# Designing a minibinder against a DUF4031 domain-containing protein

A tryptophan on a strand is the landmark of this site on the target, a DUF4031 domain-containing protein. Around it lie prolines, histidines and many arginines, presenting both flat rings and positive charge to a helical minibinder of 91 residues. All structures and outcomes here are computed predictions, untested by experiment.

Target sequence: MTVYIDPPAWPGHGRMWSHLVSDASFDELHAFAARLGVPRRAFERDHYDIPEHRYADAVRAGAVEVGSREVVRLLRAAGLRRRKGRAQRRSS

Starting binder: MTKKELNEILDKMLRKALIKALEKYIKGELTSYDLEDEFEKIRGAIPINENSEIGSQFFWLLGMLEDTPNEKKIHKSMKSFLEHAKKVAAQ

Modelled complex:
Amino acid sequence: MTVYIDPPAWPGHGRMWSHLVSDASFDELHAFAARLGVPRRAFERDHYDIPEHRYADAVRAGAVEVGSREVVRLLRAAGLRRRKGRAQRRSS
Amino acid sequence: MTKKELNEILDKMLRKALIKALEKYIKGELTSYDLEDEFEKIRGAIPINENSEIGSQFFWLLGMLEDTPNEKKIHKSMKSFLEHAKKVAAQ
């Protein structure tokens, strides 16, 4: 099981943010975030929001650097996020 | 023209295209599914640098459109991103 982080390219609250995800479980993700001192309130559905100034700490702690496209793929492959069905697109 | 200069031009084109699509969505002219289709049109027309800020944002937002059933959350996120993208474009 591995924790991944994308570059701090997401804007919010006057700063830039990364997404921290697990390829296996939320329990592993929560444990990893706790070791970083990142509060649970930064958890959103399936990832933690990591501010730019903490990015290097996450990598040093073992998070594997990947692109944002890969973060989305990893979440789907782990079953932690699921694509909506095409029927929803056609029902509009 | 260098690769760096080309990538900067393509990123500006991508940002402008995204702003236009998001404005239509926020105005209520597009559903979230229509917006997903617009993202796919943009992806087919403009080479995207996945390592740039706007390229990363594009793929995260597209993933949200594909995966998130909560329409209120989509709307809030797109509105927030639109405000940010407009500020960057104005610089």

Each variant is compared with its parent, the best design up to that point.

## Target Pro11 and Arg45

We begin with binder His84 to Val, in helix 4. I'd call this a loser for predicted binding, by a wide margin. Histidine rests against target Pro11, whereas the valine variant cannot be placed reliably on the target. A short, branched side chain may be a poor substitute for the ring, but its contacts are unknown. His84 stays.

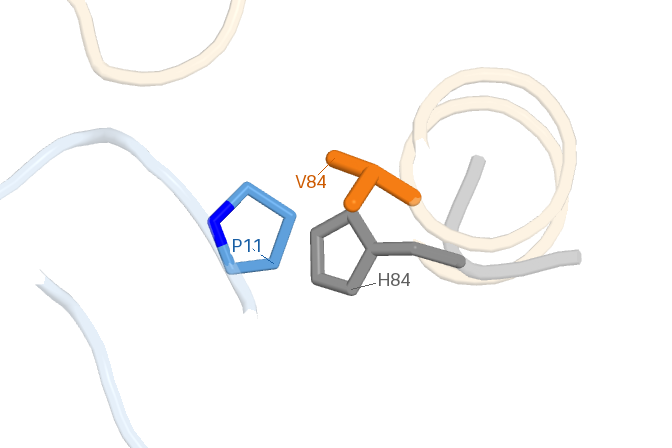
Binder His84 to Val, overlaid on the parent's pose near target Pro11, with the old side chain gray, the new one orange and target residues blue. Dashes in these pictures mark polar contacts in a single prediction; some don't hold up in repeat predictions, and the text doesn't count them.

Under binder Thr68 to Glu, in the loop after helix 3, predicted binding is better. Threonine's hydrogen bond to target Arg45 becomes a salt bridge, while the backbone hydrogen bond to target Lys84 persists. A full negative charge probably suits the arginine better than a neutral hydroxyl does. This variant becomes the parent.

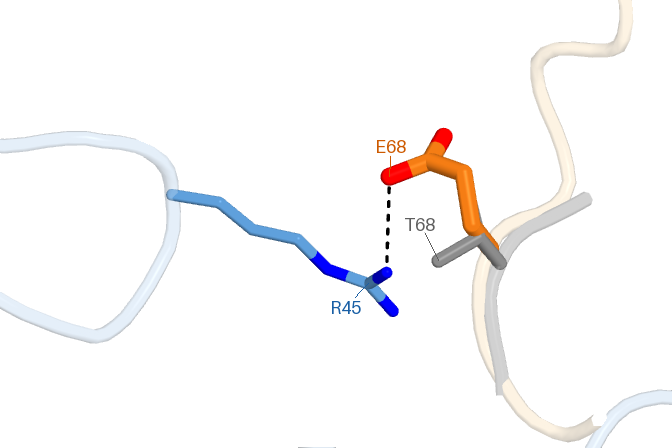
Binder Thr68 to Glu, beside target Arg45.

If binder His84 is changed to Gln, binding is expected to be far poorer. Glutamine still lies against target Pro11, so the contacts do not explain the drop. Together with valine, it suggests that something about the histidine ring matters, perhaps its shape. The parent stands.

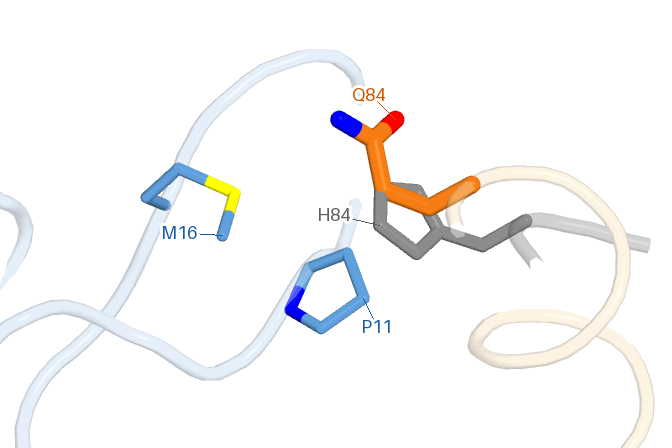
Binder His84 to Gln, with target Pro11 and Met16.

I'd call binder Glu68 to Asp a loser for modelled binding. Aspartate keeps the salt bridge to target Arg45 and the backbone bond to target Lys84, and it also presses against Arg45. Its shorter reach may constrain the loop in this parent, though no lost contact accounts for the result. Glu68 is retained.

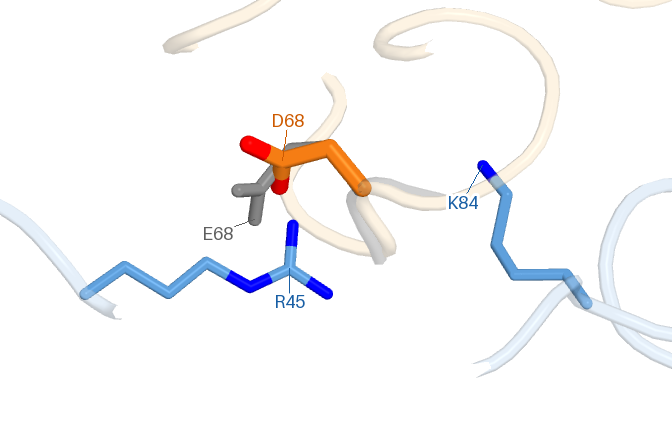
Binder Glu68 to Asp, with target Arg45 and Lys84.

## Target Ser68, Arg69 and the Glu44 loop

Under binder Phe59 to Ala, in helix 3, computed binding is worse. Phenylalanine lies against target Arg69. Alanine touches both that arginine and target Ser68, but offers much less surface, a plausible cause of the decline. Elsewhere, binder Asp67 loses contact with target Arg82, while binder Glu36 gains a salt bridge to target Arg83 and binder Phe81 reaches target Pro11. Phe59 stays.

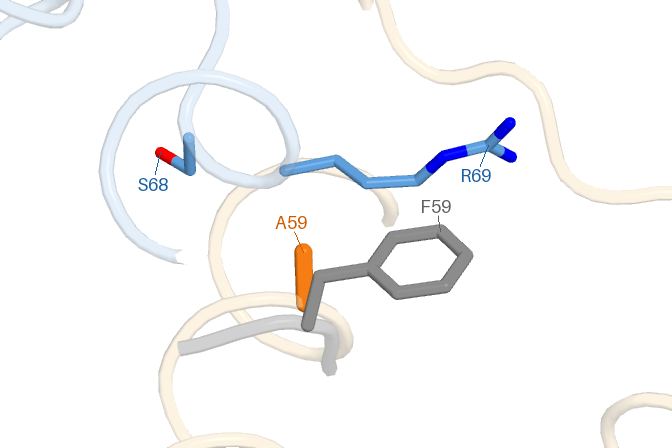
Binder Phe59 to Ala, facing target Ser68 and Arg69.

If binder Lys73 in helix 4 becomes Arg, predicted binding is comparable. Either side chain forms a salt bridge with target Glu44, but arginine also brings its charge near target Arg45. The existing pairing seems to gain nothing from the larger group, and the parent keeps lysine.

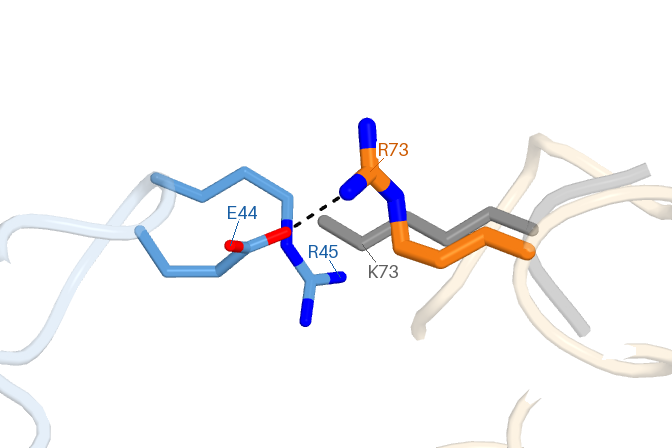
Binder Lys73 to Arg, near target Glu44 and Arg45.

I'd call binder Phe59 to Tyr neutral for predicted binding. Both rings sit against target Arg69, and aromatic faces are generally good partners for arginine's flat, charged end. The added hydroxyl brings no evident benefit and is not carried forward.

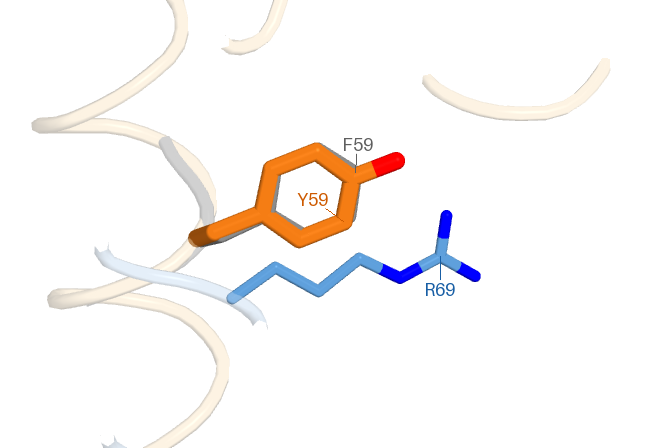
Binder Phe59 to Tyr, beside target Arg69.

Under binder Phe59 to Gly, modelled binding is worse. Glycine only grazes target Ser68, Arg69 and Val72. The neighbors adjust: binder Glu50 lets go of target Arg69, which instead meets binder Leu62 and Glu66. Binder Ser56 gains a backbone hydrogen bond to target Ser68, and binder Asp67 loses target Arg82.

Glycine can also destabilize a helix, but the missing ring is the simplest explanation covering alanine, tyrosine and glycine alike. The parent is unchanged.

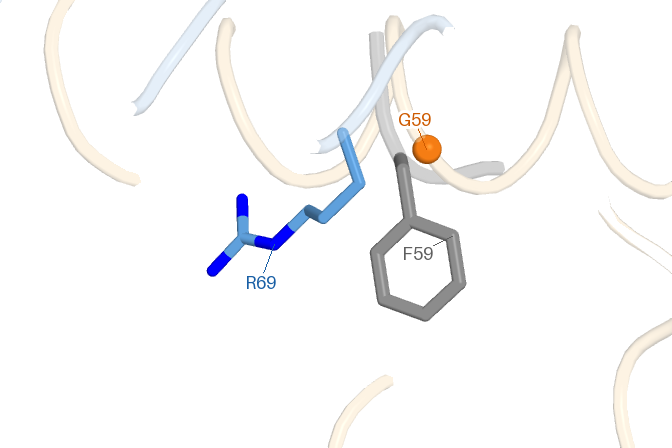
Binder Phe59 to Gly, beside target Arg69.

If binder Ser56 in helix 3 is changed to Asn, binding is expected to be far better. Serine scarcely reaches target Ala9 and Ser68. Asparagine fits against target Pro7 and Ser68, hydrogen bonding to both the backbone and the side chain of the latter. Its longer side chain ends in an amide that can donate and accept hydrogen bonds, which probably suits this gap. This variant, which also carries Glu68, becomes the parent.

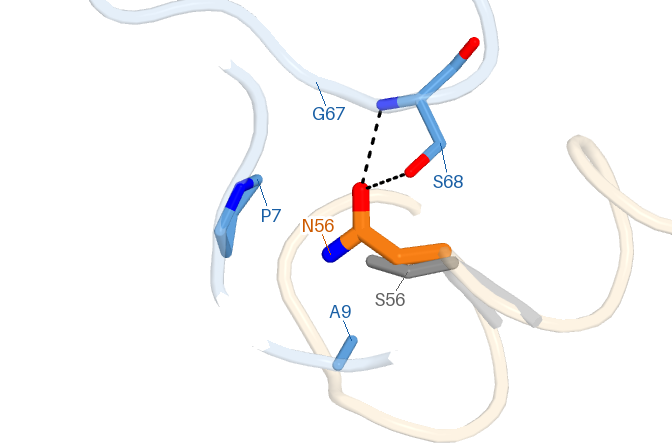
Binder Ser56 to Asn, among target Pro7, Ala9, Gly67 and Ser68.

## The target's positively charged surface

In this new background, I'd call binder Glu68 to Asp neutral for predicted binding. The links to target Arg45 and Lys84 again survive, although binder Trp60 loses contact with target Val72. The same mutation ranks worse in the earlier parent, so the cost of a shorter acid appears to depend on context. Glu68 remains.

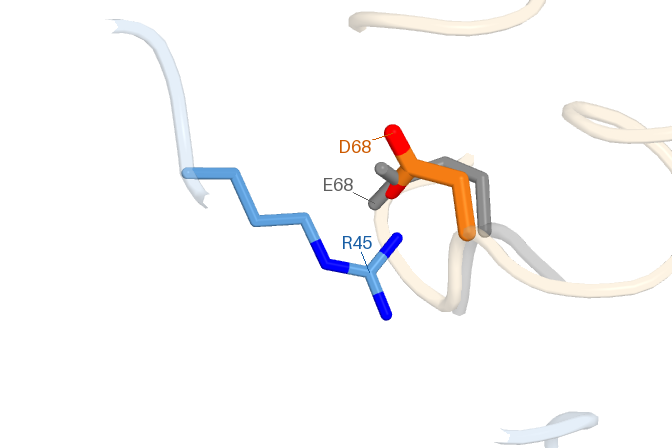
Binder Glu68 to Asp, next to target Arg45.

Under binder Ser32 to Asn, in helix 2, computed binding is essentially unaffected. Serine only brushes target Lys84, and asparagine finds no consistent partner. An amide presumably helps only where the target offers something within reach. Ser32 stays.

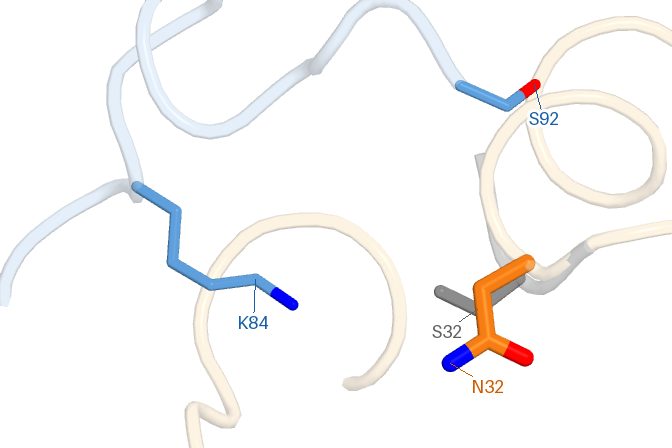
Binder Ser32 to Asn, with target Lys84 and Ser92.

If the neighboring binder Tyr33 becomes Leu, binding is predicted to be comparable. Tyrosine lies along target Lys84 and Arg89 and hydrogen bonds to the Arg89 backbone. Leucine merely skims target Gln88 and Arg89, and binder Asp67 loses target Arg82. These contacts near the target's C terminus may be worth less than they look. The parent keeps tyrosine.

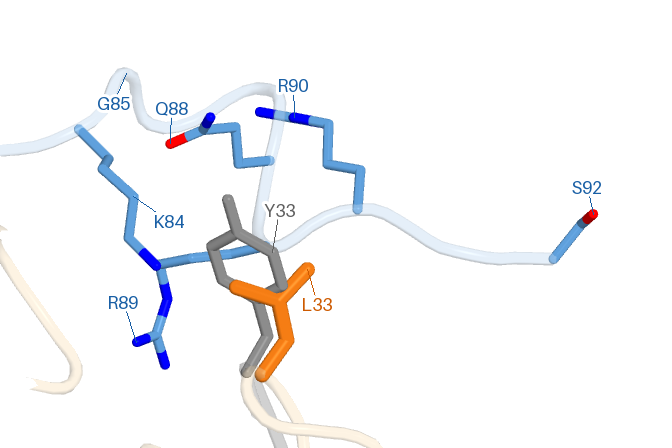
Binder Tyr33 to Leu, near target Lys84, Gln88 and Arg89.

I'd call binder Glu50 to Leu, in the loop before helix 3, neutral for modelled binding. Glutamate leans on target Arg69 and forms a salt bridge with it, whereas leucine hardly reaches it. Salt bridges often yield little once the cost of shedding water is paid, which may apply here. Glu50 is retained.

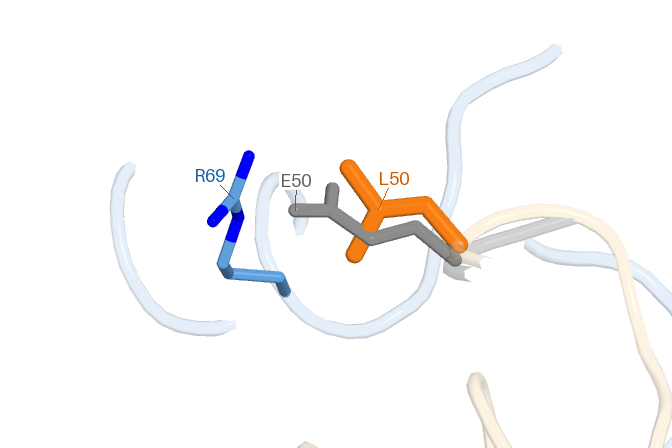
Binder Glu50 to Leu, beside target Arg69.

Under binder Glu66 to Arg, in helix 3, predicted binding is about the same. The salt bridges to target Arg76 and Arg83 disappear, and the new arginine lies against Arg83 despite their like charges. Binder Asp67 also loses target Arg82. The backbone-to-backbone hydrogen bond with target Lys84 survives, but the contacts do not fully explain why a charge reversal is tolerated. Glu66 stays.

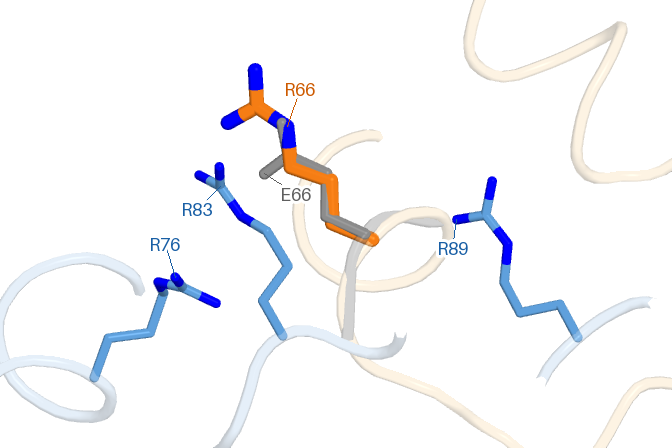
Binder Glu66 to Arg, with target Arg76, Arg83 and Arg89.

## The target's Trp10 strand

If binder Leu61 in helix 3 is changed to Ala, binding is expected to be better. Both residues touch target Trp10, so no new partner explains the gain. The smaller side chain may let that bulky ring settle more comfortably among its other neighbors, binder Trp60 and Phe81, and alanine also suits a helix. This variant becomes the parent.

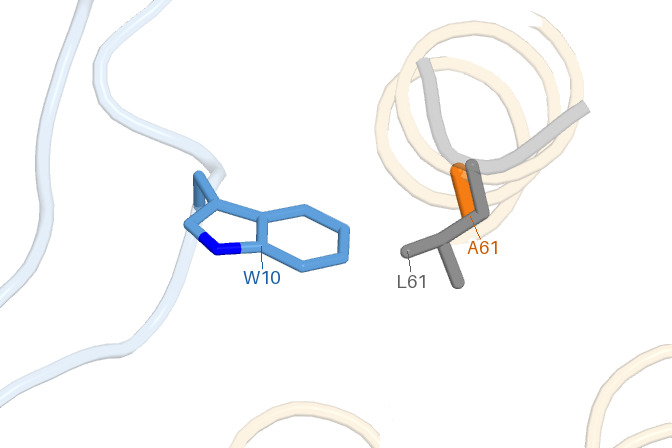
Binder Leu61 to Ala, against target Trp10.

I'd call binder Ser80 to Trp, in helix 4, neutral for predicted binding. Serine makes only glancing contact with target Pro11 and Gly12, while tryptophan rests on target Gly12 and His13. Covering this extra surface apparently adds little, and Ser80 stays.

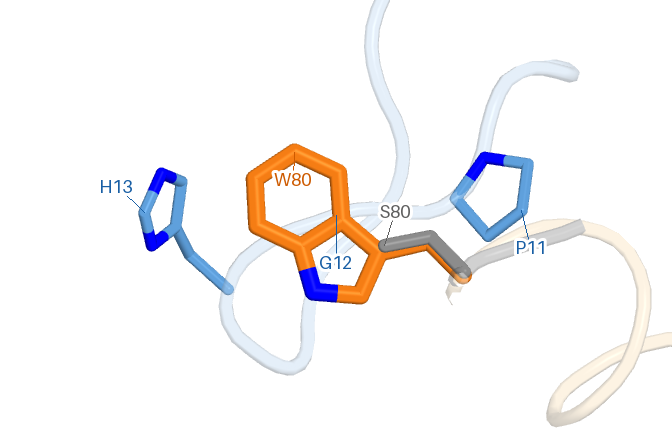
Binder Ser80 to Trp, with target Pro11, Gly12 and His13.

## The interface as a whole

The best design combines binder Thr68 to Glu, Ser56 to Asn and Leu61 to Ala. Its predicted binding is far better than the starting design's, and its interface is modelled with confidence.

Final binder: MTKKELNEILDKMLRKALIKALEKYIKGELTSYDLEDEFEKIRGAIPINENSEIGNQFFWALGMLEDEPNEKKIHKSMKSFLEHAKKVAAQ

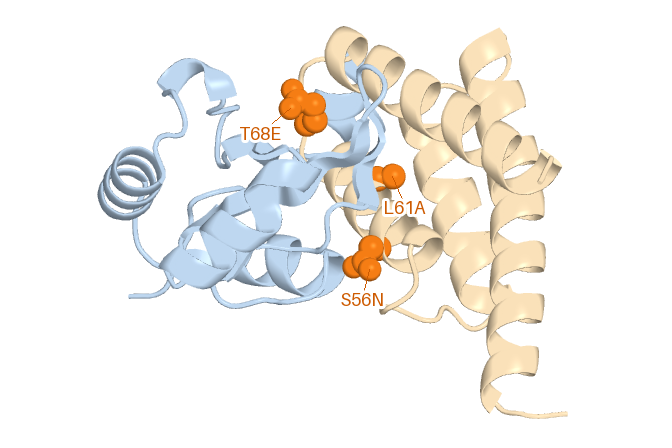
The final complex, with the target pale blue, the binder pale orange and the side chains that differ from the start as orange spheres.

What does this target want? The predictions favor asparagine at binder position 56 to hydrogen bond with target Ser68, an aromatic ring at 59 against target Arg69, and an acid at 68, with glutamate the safer choice, to pair with target Arg45. Beside target Trp10 and Pro11, they favor a small alanine at binder position 61 and histidine at 84. Binder Trp60 nestles among target Trp10, His19, His47 and Val72, and binder Asp67 pairs with target Arg76 and Arg81. Both look central, although no variant tests them.

The predictions tolerate the single mutations tried at binder positions 32, 33, 50, 66, 73 and 80, so neither every salt bridge nor every added contact counts. They argue against replacing His84 with valine or glutamine, stripping the ring from position 59, or keeping a bulky leucine at 61.